Side-chain swaps in a nanobody directed at a Methylobacterium PilZ domain

A tryptophan on a β-strand was the most distinctive residue of the site, its indole ring surrounded by aromatic side chains of the starting nanobody (VHH). It belonged to the target, a PilZ domain-containing protein from Methylobacterium. Nothing was measured in the laboratory; all structures and effects on binding were predicted by a model.

Target sequence: MDNQRNARRVSVNLNGRISVAGHPAIPCVVHDMSRWGVRLRLVGTDRVPSAFTLTIDATDKVIGCETVWKNADEIGALTDLME

Starting binder: QVQLQESGGGLVQPGGSLRLSCAASGFAFSSYWAYWVRQAPEKGLEWVSTILPDGKDKYYKDSVKGRFTVSRDNAKNTLYLQMNSLKPEDAAQYYCATSEPYSVNFEYRGQGTQVTVSS

Predicted complex (target, then binder):
């Protein structure tokens, strides 16, 4: 077993927007995307709830997301995206 | 041969307790970030808890704070979730997941373990 890569992660650089109820959408960059996950970069993560909706500008896709880790400027989330 | 297997679910009354386990094999679990997520019928995935490799940095969804405790035993490659004061809204299929630090390459395994809370 010389390669343990079980899920495909693709480094991307896509513009997107995070939808949060009662607030203007928060622009972000989708840094990485995998089968069940996205890594987002944005200015300030404090206002993003654990559950949010991501819209990817280039594809018109709307993706439900559930944060599993974050820091000041990045969010790692599980997605309902299927491939 | 990466495997994650959840266990410890069952039927409890409101206010009851359960302890879930997630057995990891086939990778260096001790260096991975680990997560509990759950899914109820007609709902999407819901994050519950995250624990970092040293077992000290722990994070919880607001609705479970003070009731749930995540822990890990790196010598046994096992992740735990102690669930106290269970409520009907906690009923779900519970899954564990792991990733390398700051990665979104998540490891999902098995069918999860069912938690049912009778009203």
């Amino acid at each position: 077993m010389d390669n343990q890569r079980n899920a495909r992660r693709v480094s991307v650089n896509l513009n997107g927007r995070i939808s949060v109820a009662g607030h203007p959408a928060i622009p972000c960059v989708v840094h990485d995307m995998s089968r069940w996950g996205v890594r987002l970069r944005l200015v300030g993560t404090d206002r993003v709830p654990s559950a949010f909706t991501l819209t990817i500008d280039a594809t018109d896709k709307v993706i439900g997301c559930e944060t599993v880790w974050k820091n000041a400027d990045e969010i790692g989330a599980l997605t309902d995206l299927m491939e | 041969q990466v495997q994650l297997q959840e266990s410890g679910g069952g039927l409890v009354q409101p206010g009851g307790s359960l302890r879930l386990s997630c057995a990891a094999s086939g990778f260096a679990f001790s260096s991975y970030w680990a997560y509990w997520v759950r899914q109820a019928p007609e709902k999407g995935l819901e994050w519950v808890s995250t624990i970092l490799p040293d077992g000290k940095d722990k994070y919880y969804k607001d609705s479970v704070k003070g009731r749930f405790t995540v822990s890990r035993d790196n010598a046994k490659n096992t992740l735990y979730l102690q669930m106290n004061s269970l409520k009907p809204e906690d009923a779900a299929q519970y899954y564990c997941a792991t990733s390398e630090p700051y990665s979104v390459n998540f490891e999902y395994r098995g069918q999860g373990t069912q938690v049912t809370v009778s009203s």

Residues were numbered sequentially along each chain, not by an antibody scheme. At the outset, binder Trp33, Tyr35 and Tyr102 lay against that tryptophan, target Trp69. In the binder's CDR3 loop, Val104 covered target Gly37, Val38 and Arg39, while Phe106 rested among target Trp36, Gly37, Val68, Ala77 and Leu78. All swaps were in the binder, and each variant was made from and compared with the parent, the best design up to that point.

With Val104Ala and Phe106Pro together, predicted affinity fell sharply. The parent's nonpolar CDR3 contacts, and the backbone hydrogen bond from Val104 to target Ser34, gave way to no reliable pose. Both swaps removed hydrophobic surface and proline also restricts the backbone, so either could have been responsible.

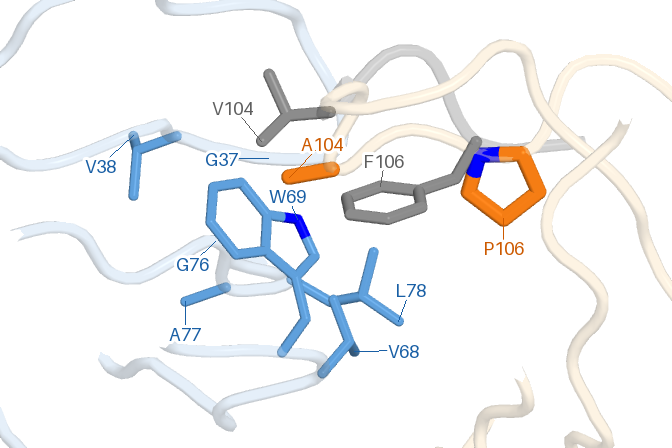
Val104Ala and Phe106Pro, with old side chains in gray, new ones in orange and target residues, including Gly37, Val68 and Leu78, in blue. Dashes in these pictures mark polar contacts in a single prediction; only those that persist from model to model count as bonds in the text.

The Pro101Tyr form was predicted to hold the target far less tightly. This CDR3 proline had made no steady contact, and the variant could not be placed with confidence. Lost contacts therefore offered no explanation, although proline may have supported the loop's shape in this particular sequence.

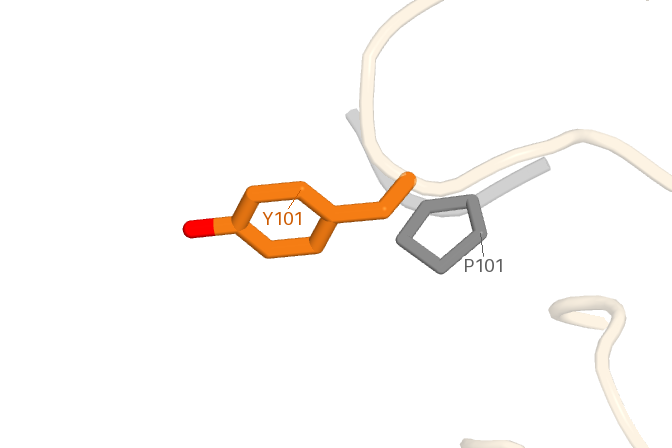
Pro101Tyr laid onto the parent's pose, with no target residue near enough to draw.

Gly26Leu with Val104Gln greatly weakened computed affinity. Gly26 in CDR1 had no lasting contact, whereas Val104 had lain on the target strand around Gly37, and no dependable complex emerged. A longer, polar glutamine plausibly fitted that surface poorly, but its effect was not separated from the loss of the flexible glycine.

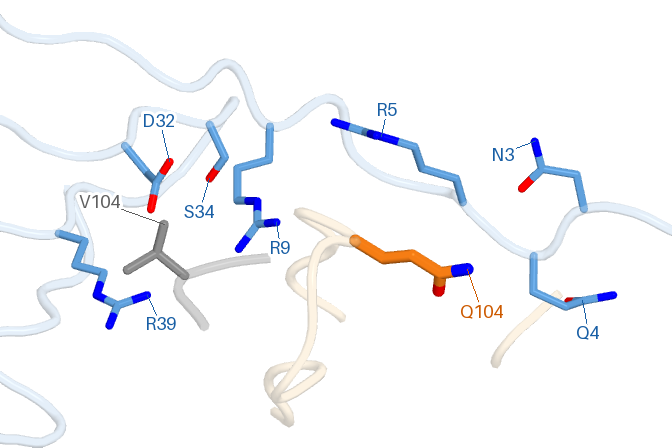
Val104Gln laid onto the parent's pose, near target Arg9, Asp32, Ser34 and Arg39.

When Lys56Arg was made, modelled binding stayed about level, and the swap was not kept. Neither side chain at this CDR2 position engaged the target steadily, and the positive charge was conserved.

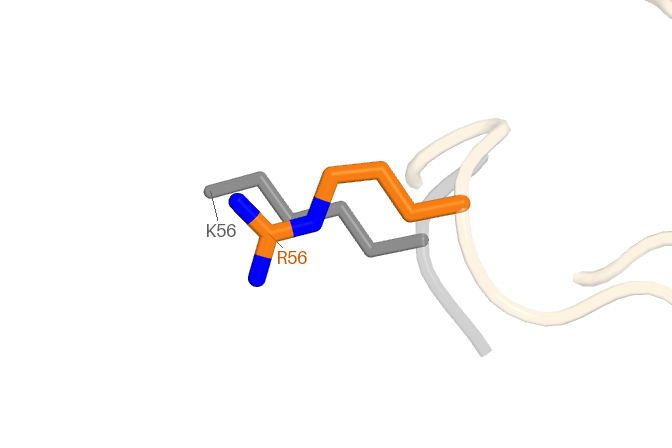
Lys56Arg, with no target residue near enough to draw.

Relative to the parent, Trp33Phe seemed to leave predicted complex formation unaffected. The smaller CDR1 ring still met target Trp69, suggesting that an indole was not required there. The pose shifted, with binder Asn105 gaining a hydrogen bond to the backbone of target Arg9 and framework Val37 leaving target Leu78. The starting design remained the parent.

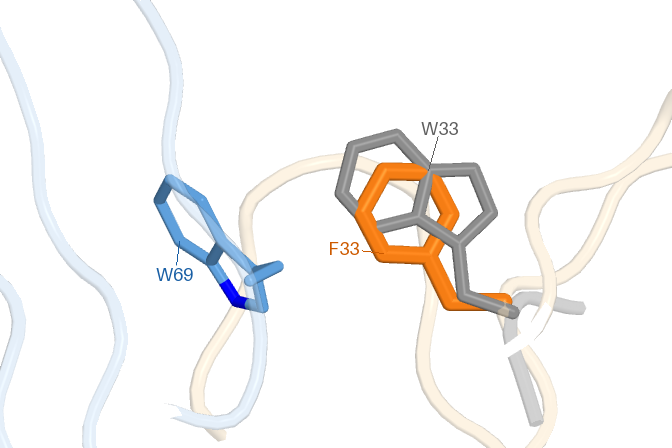
Trp33Phe beside target Trp69.

With Glu100Pro and Asn105Asp, the binder was expected to bind more tightly, and this variant became the parent. CDR3 position 100 made no steady contact before or after. Asn105 had grazed target Arg5, Arg8 and Ser34, whereas Asp105 grazed target Arg8 and Arg9; binder Val37 lost its contact with target Leu78. A carboxylate near arginines may have helped, as may a stiffer loop, but the comparison did not distinguish them.

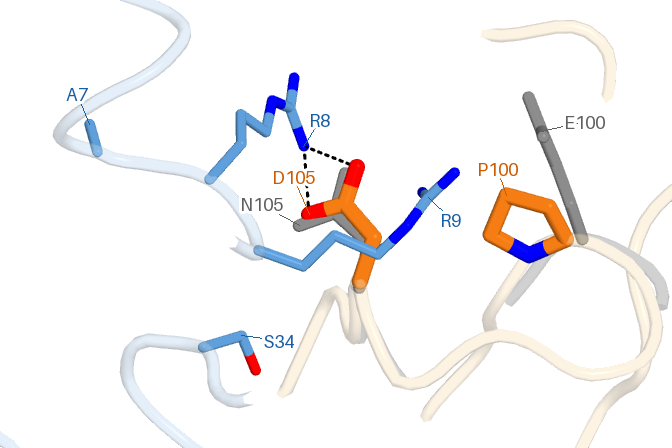
Glu100Pro and Asn105Asp with target Ala7, Arg8, Arg9 and Ser34.

On introduction of Trp33Tyr and Pro101Tyr, predicted affinity increased, and both were carried forward. Tyr33 stayed against target Trp69, while Tyr101, unlike the proline, leaned on target Arg9 and formed a backbone hydrogen bond to target Arg39. As the pose shifted, binder Tyr35 gained a hydrogen bond to target Trp69, and framework Leu45 and Trp47 reached target Trp36 and Leu78, respectively. Binder Tyr35 left target Val68, and the backbone hydrogen bonds from binder Trp47 to target Glu66 and from binder Tyr102 to target Arg39 disappeared. Since Pro101Tyr alone had fared very poorly, its effect apparently depended on Tyr33, the inherited Pro100 and Asp105, or some combination.

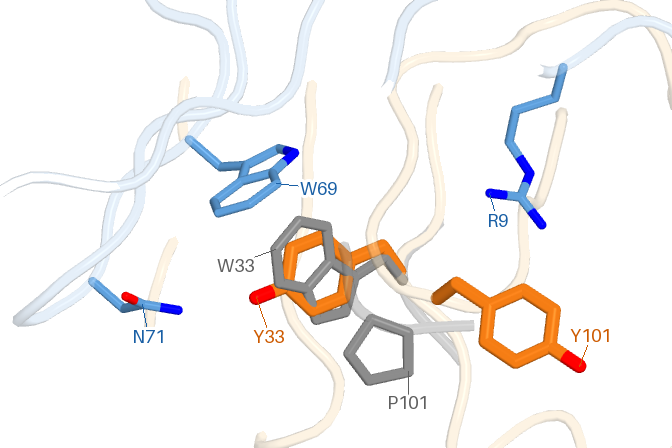
Trp33Tyr and Pro101Tyr with target Arg9, Trp69 and Asn71, the old binder laid onto the new pose.

The Ala34Met form gripped the target more tightly in the model and became the parent. Neither residue at this CDR1 position touched the target steadily, and the salt bridge from binder Lys61 to target Glu66 was lost, so the contacts did not explain the gain. This position usually faces the nanobody core, where methionine might have braced the neighboring Tyr33 and Tyr35.

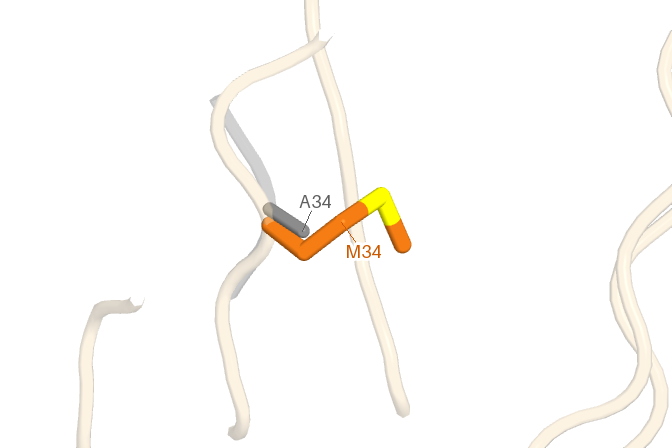
Ala34Met, with no target residue near enough to draw.

Tyr102Glu with Phe106Leu severely weakened predicted affinity. Position 102 gave up its contact with target Trp69 to lie against target Arg39, with a backbone hydrogen bond to it. Leu106 retained the phenylalanine's partners, target Trp36 and Leu78, and binder Lys61 regained its salt bridge to target Glu66. The new polar contacts apparently could not make up for the loss of one or both aromatic rings.

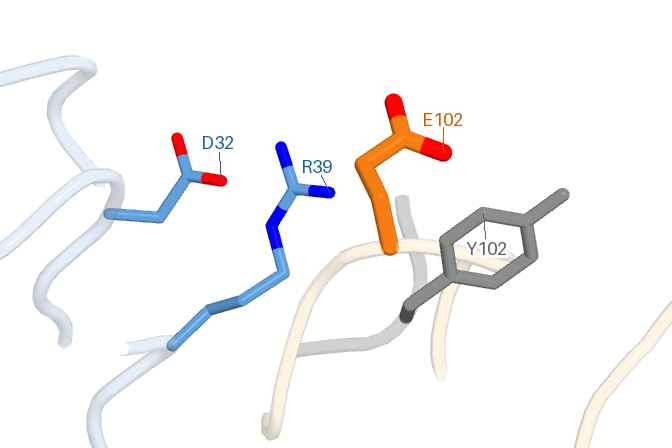
Tyr102Glu with target Asp32 and Arg39, the old binder laid onto the new pose.

When Tyr59Arg was made, computed binding dropped steeply. In the parent, this CDR2 tyrosine lay over target Val68 and Trp69 and hydrogen-bonded to the backbone of target Lys70; with arginine, no convincing pose was found. A rigid ring tipped with a hydroxyl probably served both roles in a way that a flexible, charged chain could not.

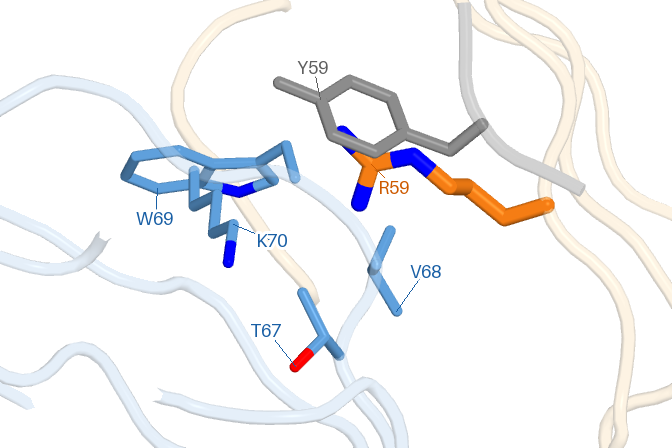
Tyr59Arg with target Thr67, Val68, Trp69 and Lys70.

Relative to the parent, Tyr59Arg with Asp105Glu appeared to disfavor the modelled complex strongly. Asp105 had by then settled against target Ser34 and Trp36, but the variant had no trustworthy placement. Because Tyr59Arg had been very damaging alone, little could be learned about the longer glutamate except that it provided no rescue.

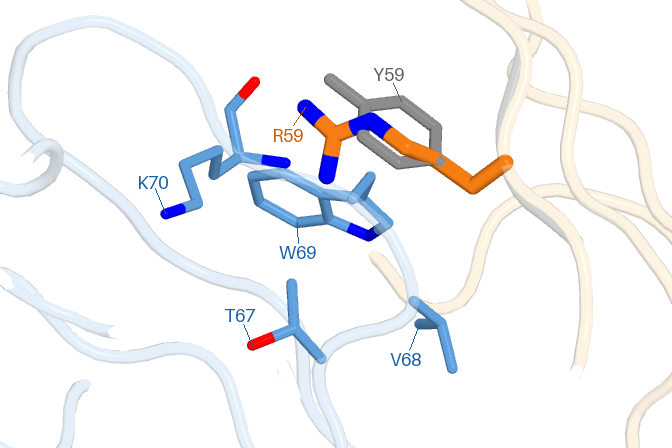
Tyr59Arg laid onto the parent's pose, beside target Thr67 through Lys70.

With Tyr59Asp and Phe106Ser, the binder was expected to bind much less tightly. Small polar groups replaced the rings that had covered target Val68 and Trp69 in one patch and target Trp36 and Leu78 in the other, and the pose became uncertain. Lost hydrophobic burial at either or both was the likely cause.

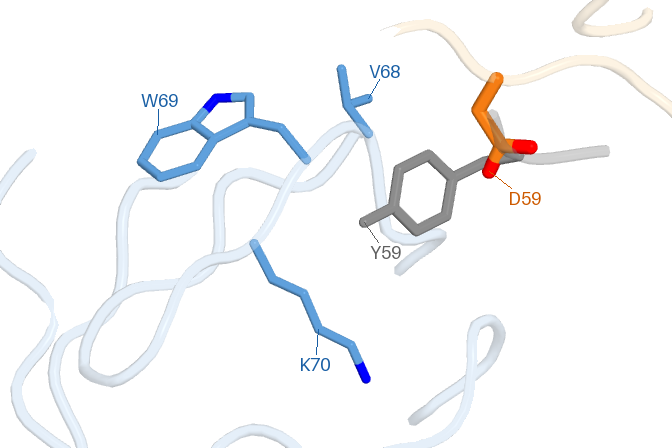
Tyr59Asp with target Val68, Trp69 and Lys70.

In the case of Phe106Gly, predicted affinity decreased greatly. Glycine left no side chain to span target Trp36 and Leu78, and the binder found no settled position. This single swap pointed to the importance of the phenyl ring, although added backbone freedom could also have disturbed CDR3.

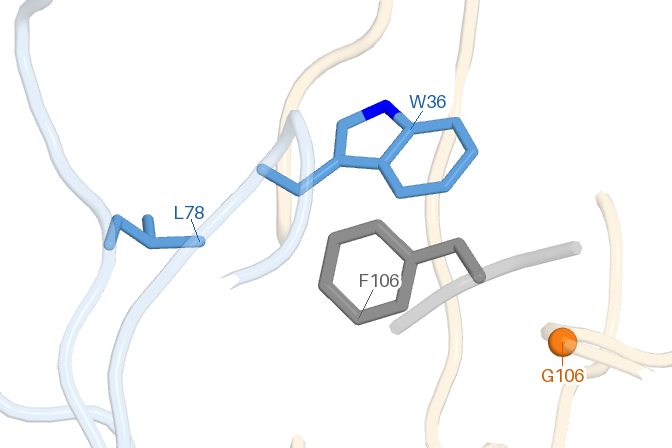
Phe106Gly laid onto the parent's pose, with target Trp36 and Leu78.

The form carrying Leu52Tyr and Tyr102Glu was predicted to hold the target far more weakly. In CDR2, Tyr52 preserved the leucine's contact with target Trp69 and added a hydrogen bond to the backbone of target Lys70. Glu102, however, lost the tyrosine's contact with target Trp69 and sat near the like charge of target Glu74. Both variants with Glu102 had fared badly, which cast suspicion on an acid there, although it was never tested alone.

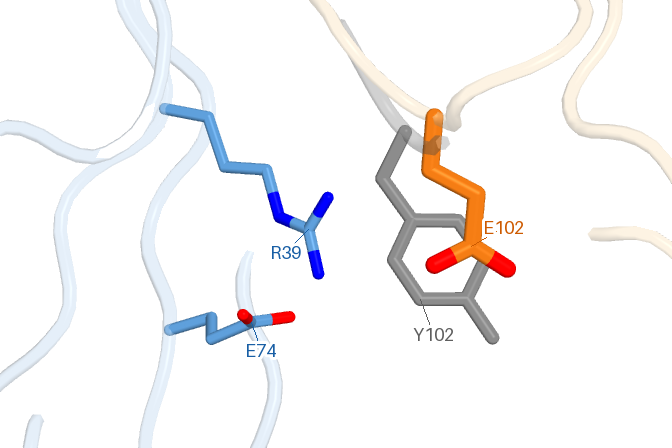
Tyr102Glu with target Arg39 and Glu74, the old binder laid onto the new pose.

Tyr33Asn with Tyr35Gly cut computed affinity drastically. Both CDR1 tyrosines had pressed against target Trp69, with Tyr35 also hydrogen-bonding to it, and without them no reliable complex was obtained. The indole probably needed more cover than asparagine and glycine could supply, though the share of each swap was unresolved.

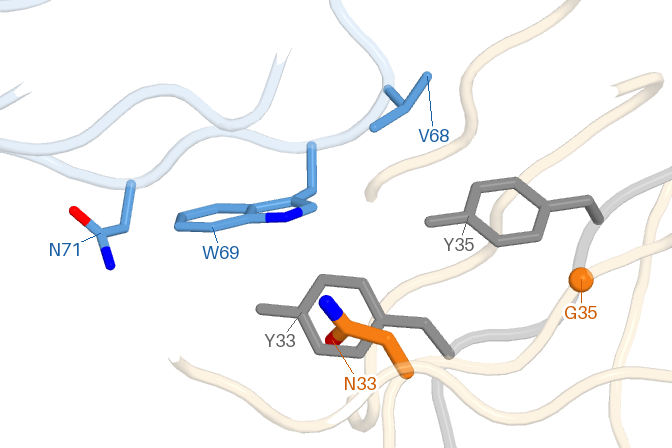
Tyr33Asn and Tyr35Gly with target Val68, Trp69 and Asn71.

When Tyr102Asn and Glu107Asp were made, predicted binding went up, and this variant became the parent. Where Tyr102 had rested on target Trp69, Asn102 only brushed it and target Arg39. Glu107 had formed a salt bridge with target Arg35 and lain against target Trp36, whereas Asp107 scarcely reached target Arg8 and Trp36. These lighter contacts did not account for the gain, but the result indicated that position 102 did not need a ring.

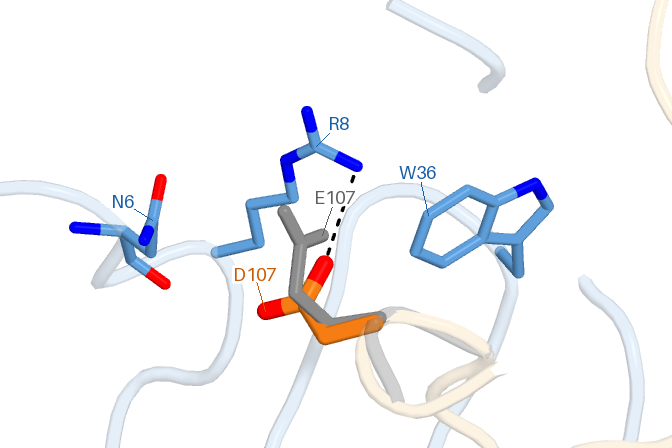
Glu107Asp with target Asn6, Arg8 and Trp36, the old binder laid onto the new pose.

Relative to the parent, Val104Leu with Asp107Trp seemed to make predicted complex formation far less favorable. Val104 had nestled among target Gly37, Val68, Gly76 and Ala77, while Asp107 had been peripheral, and the variant could not be confidently positioned. Leucine may have been too long for so close an approach to the target backbone, or the bulky tryptophan may have displaced the loop.

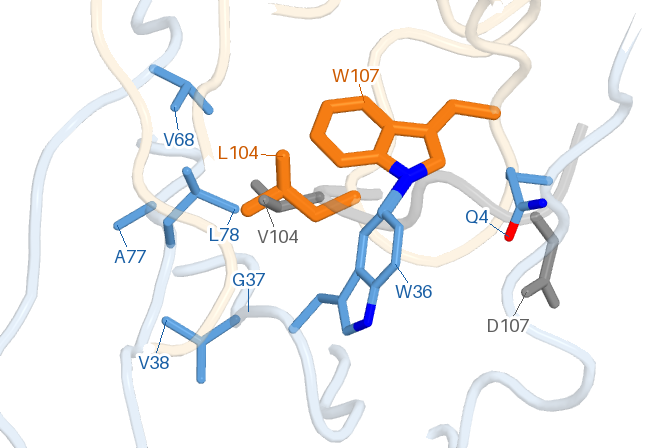
Val104Leu and Asp107Trp with target residues including Trp36, Gly37, Val68 and Ala77.

With Asp107Thr, the binder was expected to bind more tightly, and the swap was kept. In place of the aspartate's glancing contacts, Thr107 hydrogen-bonded to the backbone of target Ala7 and lay along target Arg8, although binder Leu52 lost touch with target Trp69. A small neutral residue bearing both a hydroxyl and a methyl group apparently suited this target loop better than a carboxylate.

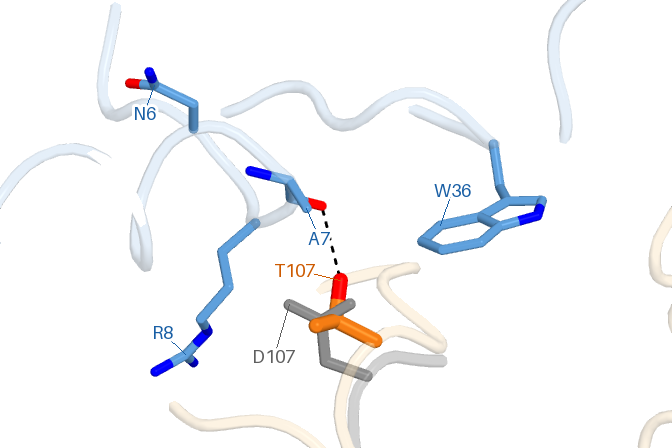
Asp107Thr with target Asn6, Ala7, Arg8 and Trp36.

On introduction of Asp105Asn, predicted affinity fell by a large margin. Asp105 had contacted target Arg8, Arg9 and Ser34 and hydrogen-bonded to the backbone of that Arg9. Asn105 lay against target Ser34 and Trp36 instead, and binder Trp47 gained a contact with target Glu66. Because the two side chains are nearly the same size, the loss suggested that negative charge helped hold CDR3 against the target's arginines.

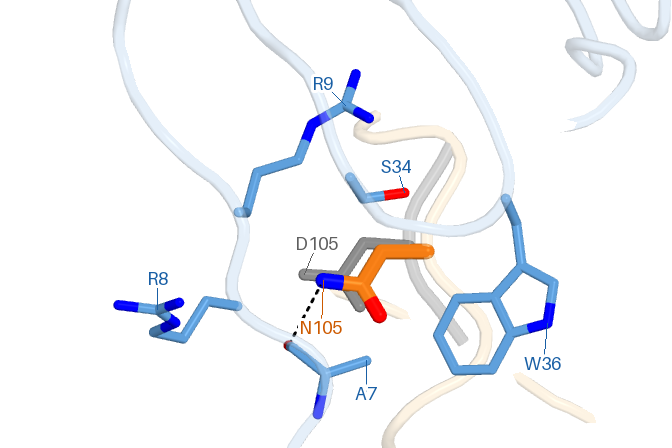
Asp105Asn with target Ala7, Arg8, Arg9, Ser34 and Trp36.

The best design overall was the variant that introduced Thr107. It differed from the start by Trp33Tyr, Ala34Met, Glu100Pro, Pro101Tyr, Tyr102Asn, Asn105Asp and Glu107Thr, had a confidently modelled interface, and was predicted to bind far better.

Final binder: QVQLQESGGGLVQPGGSLRLSCAASGFAFSSYYMYWVRQAPEKGLEWVSTILPDGKDKYYKDSVKGRFTVSRDNAKNTLYLQMNSLKPEDAAQYYCATSPYNSVDFTYRGQGTQVTVSS

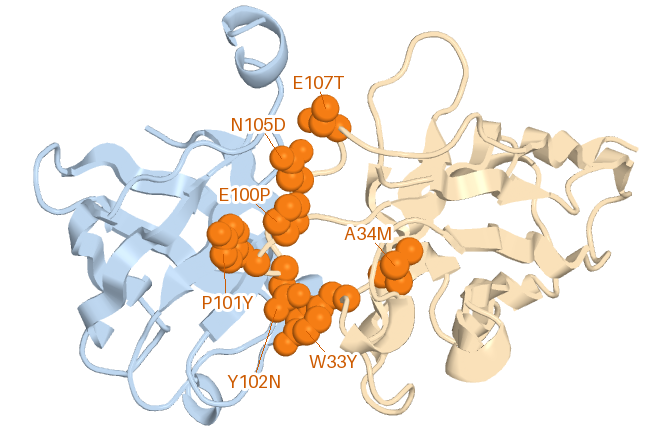
The whole final complex, with the target in pale blue, the binder in pale orange and side chains that differ from the start as orange spheres.

Taken together, the predictions favored a binder that engaged three neighboring parts of the target. Around target Trp69, they favored aromatic rings able to hydrogen-bond, supplied by binder Tyr33, Tyr35 and Tyr59, with Tyr33 also bonding to target Asn71 and binder Thr50 to the backbone of target Val68. On the nonpolar surface formed by target Trp36, Gly37, Val68, Ala77 and Leu78, they favored a compact valine at binder position 104 and phenylalanine at 106, flanked by framework Leu45 and Trp47. Along target Ala7 to Arg9, they favored a negatively charged aspartate at binder position 105 and threonine at 107, while tyrosine at 101 succeeded only in the company of other swaps. Away from the contacts, methionine was preferred to alanine at binder position 34.

The clearest swaps to avoid, according to the predictions, were Tyr59Arg, Phe106Gly and Asp105Asn, each very damaging alone. On the less direct evidence of paired swaps, the predictions also disfavored resizing binder Val104 or making it polar, stripping the rings from binder positions 33 and 35, and placing glutamate at binder position 102, within reach of target Glu74.